Q: The target is a bacterial group 1 truncated hemoglobin from Alphaproteobacteria, with this sequence: MTKWFSLCAVIIALGFSTPGQAETLYDKIGGQAAITQVVTRTLDLSLQDPRIKHTFARSKMDRLAKHISDQVCQLTGGPCIYTGVTMKKAHVGLELTTLHFNALVENLQQAMREANIPTATQNKLLALLAPMHRDVVEK

The starting binder is a nanobody, numbered sequentially along its chain: QVQLQESGGGLVQPGGSLRLSCAASGFTFSSYDMRWYRQAPGEEREFVAFINSRGTATNYADSVKGRFTISRDNGKNTLYLQMNSLKPEDTAVYFCVATSPSFDNSWGQGTQVTVSS

A model of the two together, with the target as the first chain:
């Protein structure tokens, strides 16, 4: 008799049903307004941060804020396209270390907390940004 | 090297349907977020649709919501755009865009969609 199928087949069939469209991370963060707020605040914190402020000495901060905001918008599923150079090319010759990278991440986390972004949403954004460590850090 | 090749464009009457395809090669397709953009003559490129690398989240421009459906088949390295209820305003060159985990964007050559009575 038929002891073989009762549970597994039903679960598999339901698993192939496509649910409706899921909300993007862009929407969960709060769209362009929230992204702009978080990026601007991250850069403001970083310009006051003695661990990393010198790494921005040659940066045009309004242009940098726009590029980072477009990058976050694009990465999280928003309607924007990042038009800057690759992460590796953008950071070549800055001699950035893991300490510099971690300081920027800490400032980003603080900015997201100030913007009341839920911790689960913050962690998803950080996971999307984590691969950049390889392209940003030279030492 | 990332290669993207769009197909499926053409001439269609208002209210008609088309399905665009984008064949991908030279990279790990399942690791890349994918988009469709379009550009009408004399206009800037316009976002149409987004799908994440796993195919679990999508986003659409307001002008196409409910009419267009983005999908992907990671087993076939192919991105799709199903376009229903087409309007003359949808006339444009449609581009497939692949975004690496490092934020690098690669663009296809585009396929023309013309909606004309």
């Amino acid at each position: 008799m038929t002891k073989w199928f009762s549970l597994c087949a039903v679960i598999i069939a339901l698993g192939f049903s496509t649910p409706g469209q899921a909300e993007t991370l862009y929407d969960k963060i709060g769209g362009q307004a929230a992204i702009t707020q978080v990026v601007t605040r991250t850069l403001d914190l970083s310009l006051q941060d003695p661990r990393i402020k010198h790494t921005f000495a040659r940066s045009k901060m309004d242009r940098l804020a726009k590029h980072i905001s477009d990058q976050v918008c694009q990465l999280t599923g928003g309607p924007c396209i990042y038009t800057g150079v690759t992460m590796k090319k953008a950071h070549v010759g800055l001699e950035l270390t893991t300490l510099h990278f971690n300081a920027l991440v800490e400032n980003l986390q603080q900015a997201m907390r100030e913007a009341n972004i839920p911790t689960a949403t913050q962690n998803k954004l950080l996971a999307l940004l984590a691969p950049m460590h390889r392209d940003v850090v030279e030492k | 090297q990332v290669q993207l090749q769009e197909s499926g464009g053409g001439l269609v009457q208002p209210g008609g349907s088309l399905r665009l395809s984008c064949a991908a090669s030279g990279f790990t397709f399942s690791s890349y977020d994918m988009r469709w953009y379009r550009q009408a003559p004399g206009e800037e490129r316009e976002f149409v649709a987004f799908i994440n690398s796993r195919g679990t989240a999508t986003n659409y421009a307001d002008s196409v919501k409910g009419r267009f459906t983005i999908s992907r088949d990671n087993g076939k390295n192919t991105l799709y755009l199903q376009m229903n209820s087409l309007k003359p305003e949808d006339t444009a060159v449609y581009f497939c865009v692949a975004t690496s985990p490092s934020f690098d964007n690669s663009w296809g050559q585009g396929t023309q969609v013309t909606v004309s009575s």

A: All structures and binding outcomes here are computer predictions, judged by how a model scores the interface, and none is measured.

Q: The first round is p.Ala57Phe, in the binder's CDR2. What happens?

A: The modelled interaction gets weaker. Ala57 rests against the target's Thr24, whereas the phenylalanine variant cannot be placed reliably. The ring may be too bulky for a spot that suits a methyl group.

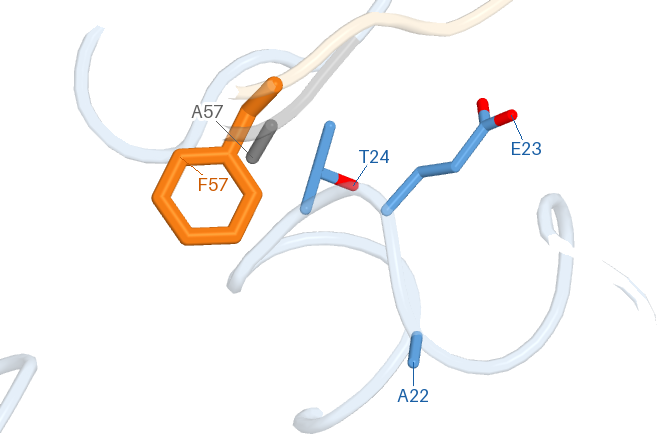
The p.Ala57Phe replacement near target Ala22, Glu23 and Thr24, with the old side chain gray, the new one orange and target residues blue. Each close-up shows one of several predicted models, with close polar atoms joined by dashes; the description keeps to bonds found in a majority of the models.

Q: What about p.Phe50Val + p.Thr58Ile, both in CDR2?

A: Computed binding goes down. Phe50 lies against the target's Thr24 and Gly77, while Thr58 only grazes its Gln21, Ala22 and Thr24. The variant has no dependable pose. Valine may be too short to cover the same surface, but isoleucine could also be responsible.

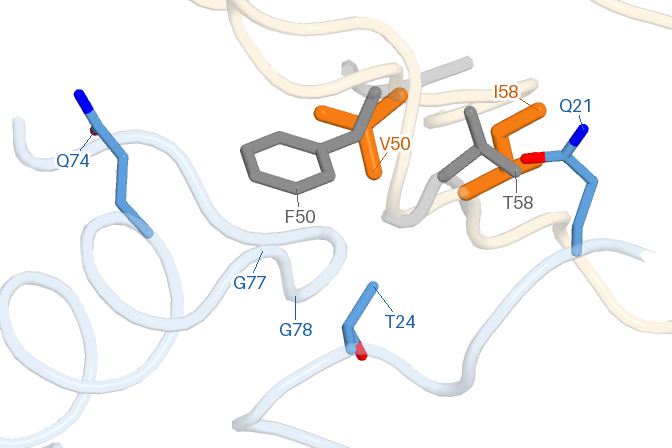
The p.Phe50Val + p.Thr58Ile replacements with target Gln21, Thr24, Gln74, Gly77 and Gly78.

Q: And p.Phe50Tyr alone?

A: The score is essentially unchanged, so the starting design remains the parent sequence. Tyrosine meets the target's Thr24 and Gly77 just as phenylalanine does. The shared ring seems to do the work, with no evident benefit from the hydroxyl.

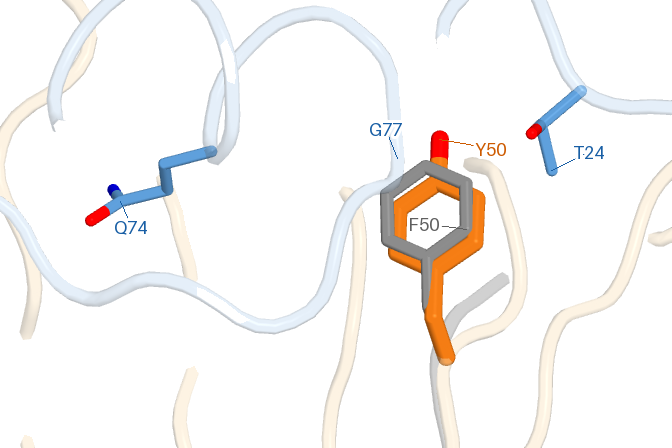
The p.Phe50Tyr replacement beside target Thr24, Gln74 and Gly77.

Q: How does p.Asn59Ile + p.Phe103Pro fare?

A: It is inferior by the score. In CDR2, Asn59 touches the target's Thr24 and hydrogen-bonds to its Gly77 backbone. In CDR3, Phe103 nestles among target Gln71, Leu75, Met87 and Met132. Isoleucine's side chain cannot hydrogen-bond, and proline is smaller than phenylalanine and constrains the loop. Either could explain why the model finds no convincing placement.

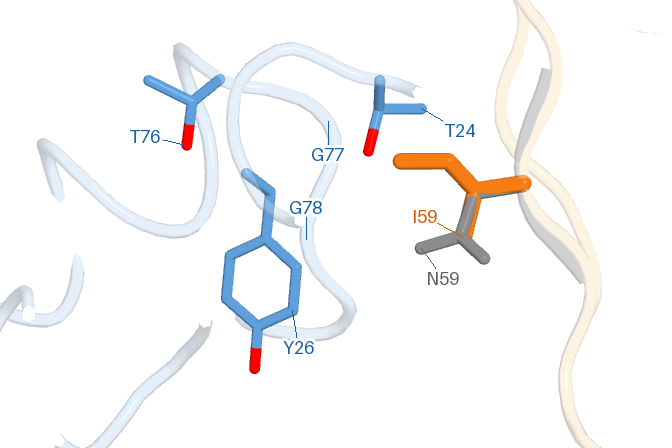
The p.Asn59Ile replacement, overlaid on the earlier pose, with target Thr24, Tyr26, Thr76, Gly77 and Gly78.

Q: What does p.Thr56Asp + p.Thr58Ser do?

A: Computed binding goes up, and this becomes the parent sequence. Both CDR2 threonines merely brush the target's loop around Ala22. Asp56 and Ser58 each form a backbone-to-backbone hydrogen bond with Ala22, and Ser58 also leans on and hydrogen-bonds to target Gln21. Removing two beta-branched side chains may let the backbones pair more easily, though neither replacement can take the credit alone.

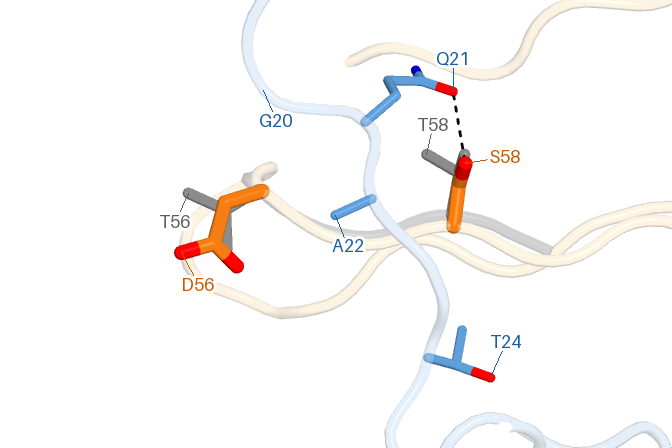
The p.Thr56Asp + p.Thr58Ser replacements alongside target Gly20, Gln21, Ala22 and Thr24.

Q: What follows from p.Asn59His?

A: The modelled interaction gets stronger, so His59 joins the parent sequence. Where asparagine engages the target's Thr24 and Gly77, histidine reaches a helix, lying against Tyr26 and hydrogen-bonding to Asp27. A ring that is both flat and polar plausibly suits an aromatic residue next to an acid. The binder's Thr99 also gains packing against target Gln74.

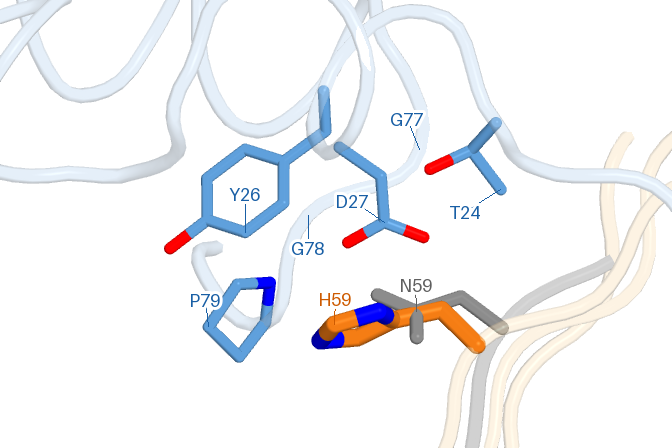
The p.Asn59His replacement with target Thr24, Tyr26, Asp27, Gly77, Gly78 and Pro79.

Q: And p.Ala57Thr + p.His59Asn?

A: This pair is far inferior by the score, and its position on the target is uncertain. Returning to asparagine presumably gives up histidine's contacts with target Tyr26 and Asp27. Earlier designs dock with Asn59, however, so threonine may add to the loss by crowding target Thr24, where Ala57 sits.

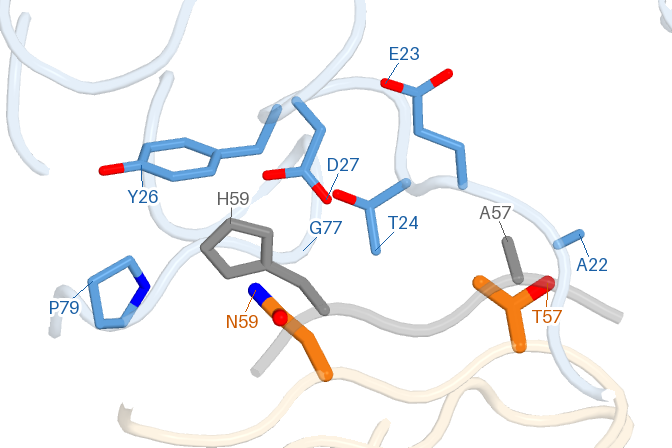
The p.Ala57Thr + p.His59Asn replacements near target Ala22, Glu23, Thr24, Tyr26, Asp27, Gly77 and Pro79.

Q: What is the result of p.His59Ile + p.Phe103His?

A: Computed binding goes down sharply, with no trustworthy pose. In the parent sequence, Phe103 is surrounded by target Gln71, Gln74, Leu75, Tyr82, Met87 and Met132. Histidine keeps a ring but is smaller and more polar, probably a poorer match for this largely hydrophobic patch. Isoleucine also cannot replace His59's hydrogen bond to target Asp27, so the causes are entangled.

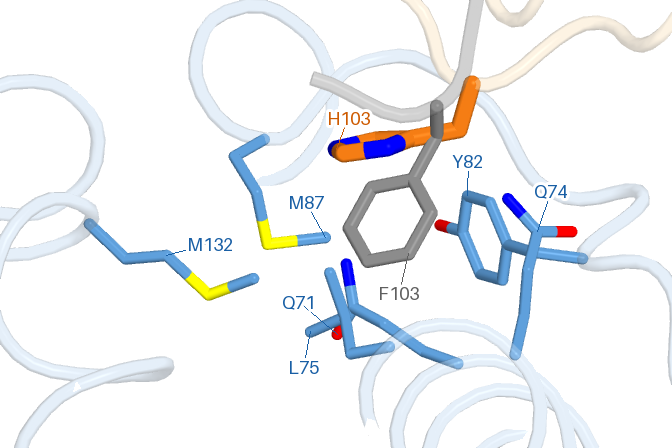
The p.Phe103His replacement among target Gln71, Gln74, Leu75, Tyr82, Met87 and Met132.

Q: How about p.His59Leu + p.Phe103Lys?

A: The modelled interaction gets much weaker, and the binder finds no settled position. Lysine would bring a charge to the leucine and methionines that Phe103 covers on the target. Leucine lacks both the ring His59 sets against target Tyr26 and the nitrogen that bonds to Asp27. Both are plausible costs.

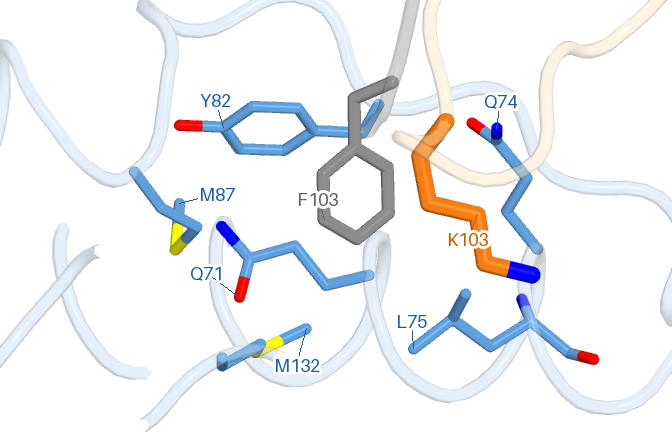
The p.Phe103Lys replacement, overlaid on the earlier pose, with target Gln71, Gln74, Leu75, Tyr82, Met87 and Met132.

Q: What comes of p.Arg35Gln + p.His59Leu?

A: By the score, it is markedly inferior. Arg35, in CDR1, hydrogen-bonds to the target backbone at Gln74 and Gly78. Glutamine is shorter and neutral, and may not span both sites, while leucine again removes His59's polar ring. The predicted pose is unreliable, and the two effects cannot be separated.

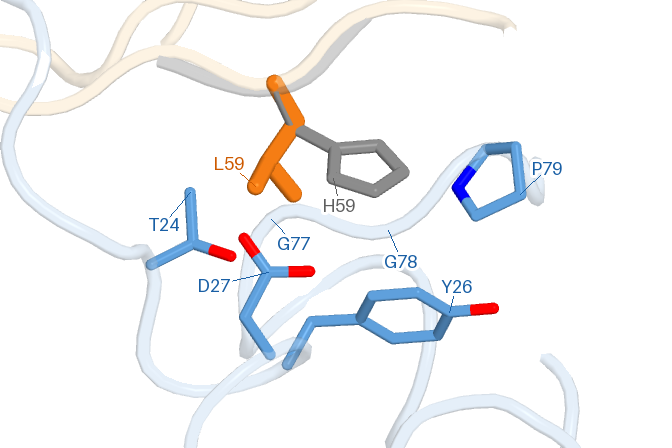
The p.His59Leu replacement, overlaid on the earlier pose, with target Thr24, Tyr26, Asp27, Gly77, Gly78 and Pro79.

Q: And p.Pro101Lys, in CDR3?

A: Computed binding goes up, and Lys101 is carried into the parent sequence. Proline hardly reaches the target's Leu75, whereas lysine lies against it, although the binder's Asn105 loses its contact with target Ile81. No salt bridge appears, so the gain may come from lysine's long hydrocarbon stem or from a less constrained loop.

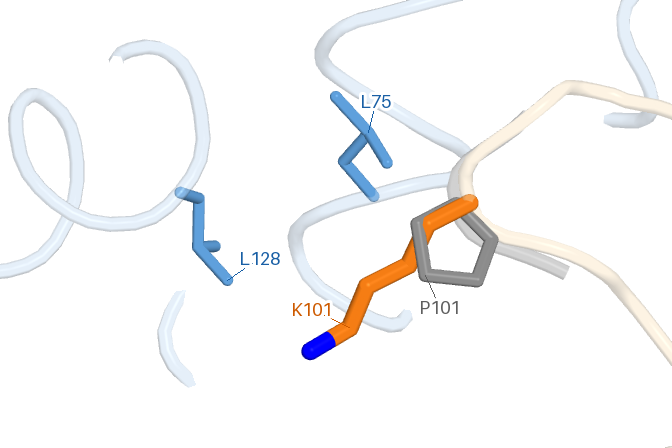
The p.Pro101Lys replacement near target Leu75 and Leu128.

Q: What does p.Asn52Ser change?

A: The modelled interaction stays about level, and the parent sequence keeps Asn52. Neither side chain at this CDR2 position makes a consistent contact with the target, which probably explains the indifference.

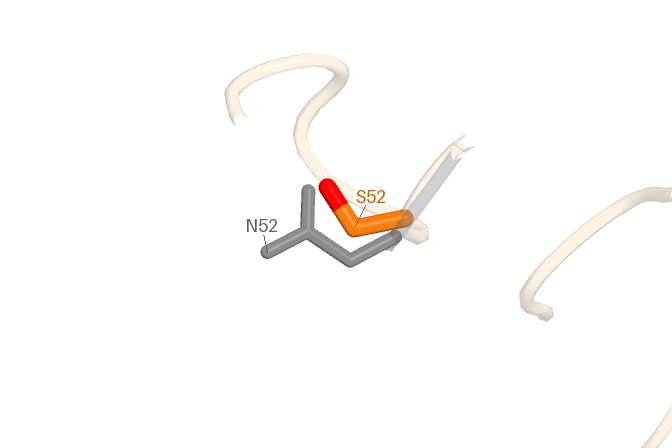
The p.Asn52Ser replacement, with no target residue close enough to be drawn.

Q: How does p.Ser58Gly compare?

A: Computed binding holds roughly steady, and Ser58 stays. Glycine preserves the backbone hydrogen bond to target Ala22 but loses serine's contact with Gln21, and the binder's Ala57 no longer rests on target Thr24. This suggests that the backbone matters more than the side chain at position 58.

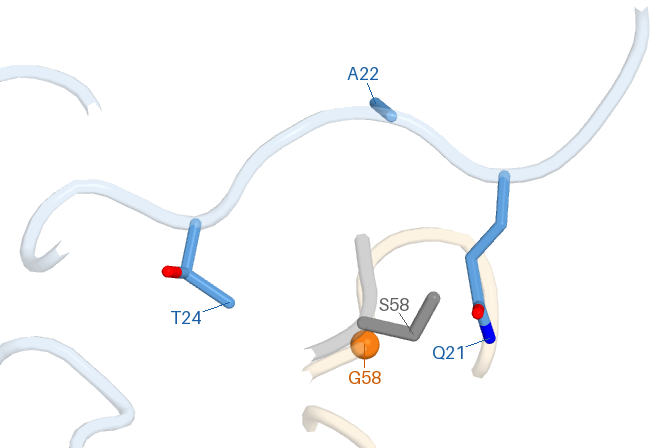
The p.Ser58Gly replacement beside target Gln21, Ala22 and Thr24.

Q: What happens with p.Arg35Glu?

A: The modelled interaction gets far weaker, leaving no credible pose. Arg35 hydrogen-bonds to the target backbone at Gln74 and Gly78 and presses against Gln74 and Ile81. Arginine is a good donor to backbone carbonyls, whereas glutamate is shorter, cannot donate and would probably be repelled by them. This single replacement shows how much the prediction depends on position 35.

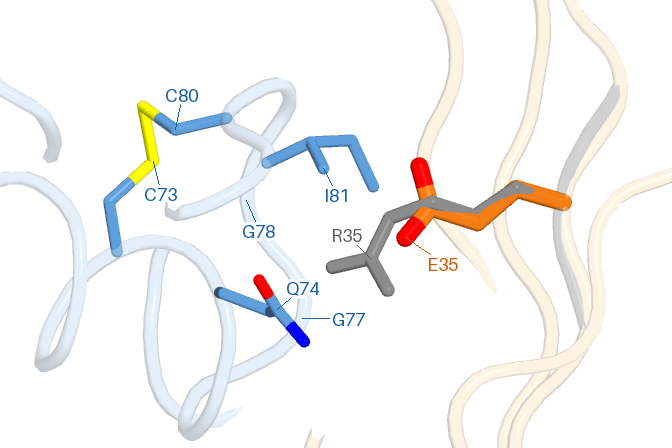
The p.Arg35Glu replacement, overlaid on the earlier pose, with target Cys73, Gln74, Gly77, Gly78, Cys80 and Ile81.

Q: And p.Arg35Asp + p.Ile51Ala?

A: Computed binding goes down steeply, and the model cannot place the binder with any assurance. Aspartate has glutamate's charge and even less reach, so losing Arg35's hydrogen bonds is the likely cause. Ile51, in CDR2, only skims target Gln21, but shrinking it could disturb the nanobody's own packing.

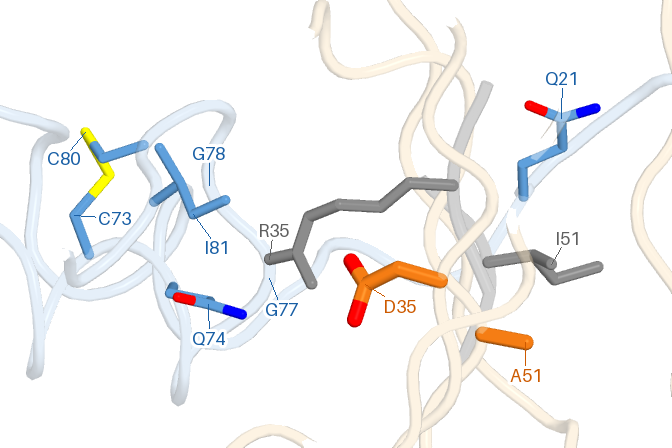
The p.Arg35Asp + p.Ile51Ala replacements with target Gln21, Cys73, Gln74, Gly77, Gly78, Cys80 and Ile81.

Q: Which design is best overall?

A: The one carrying p.Thr56Asp + p.Thr58Ser + p.Asn59His + p.Pro101Lys. It is far superior to the start by the score, although its predicted interface is only moderately confident.

Its sequence is: QVQLQESGGGLVQPGGSLRLSCAASGFTFSSYDMRWYRQAPGEEREFVAFINSRGDASHYADSVKGRFTISRDNGKNTLYLQMNSLKPEDTAVYFCVATSKSFDNSWGQGTQVTVSS

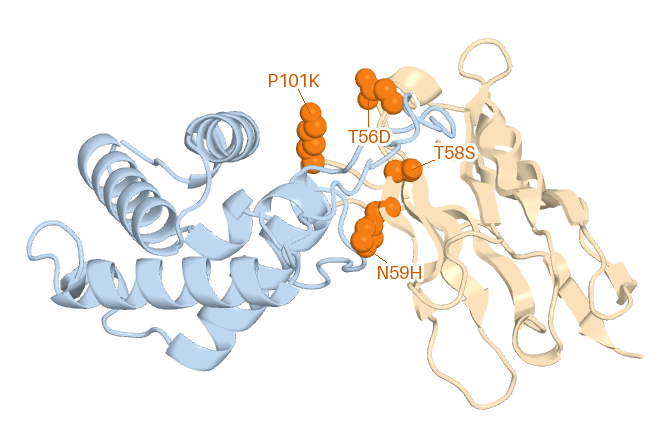
The final complex, with the target pale blue, the binder pale orange and the side chains that differ from the start as orange spheres.

Q: What does this target want from a binder?

A: The predictions favor a long hydrogen-bond donor at binder position 35, arginine here, facing the target backbone at Gln74 and Gly78. In CDR2, they favor an aromatic ring at 50, a small alanine at 57 and histidine at 59 to meet target Tyr26 and Asp27. Asp56, together with serine or glycine at 58, supports backbone pairing with target Ala22.

In CDR3, they favor lysine over proline at 101, against target Leu75. Phe103 covers the hydrophobic patch around target Leu75, Met87 and Met132, though it is never replaced alone. The binder's Tyr37 and Phe47 meet the target's Pro79 loop, and its Thr99, Ser100 and Asn105 engage Gln74, but these positions are untested.

The clearest things to avoid are an acid at 35 and a bulky ring at 57. On the evidence of paired replacements only, the predictions also disfavor aliphatic side chains at 59 and proline, histidine or lysine at 103.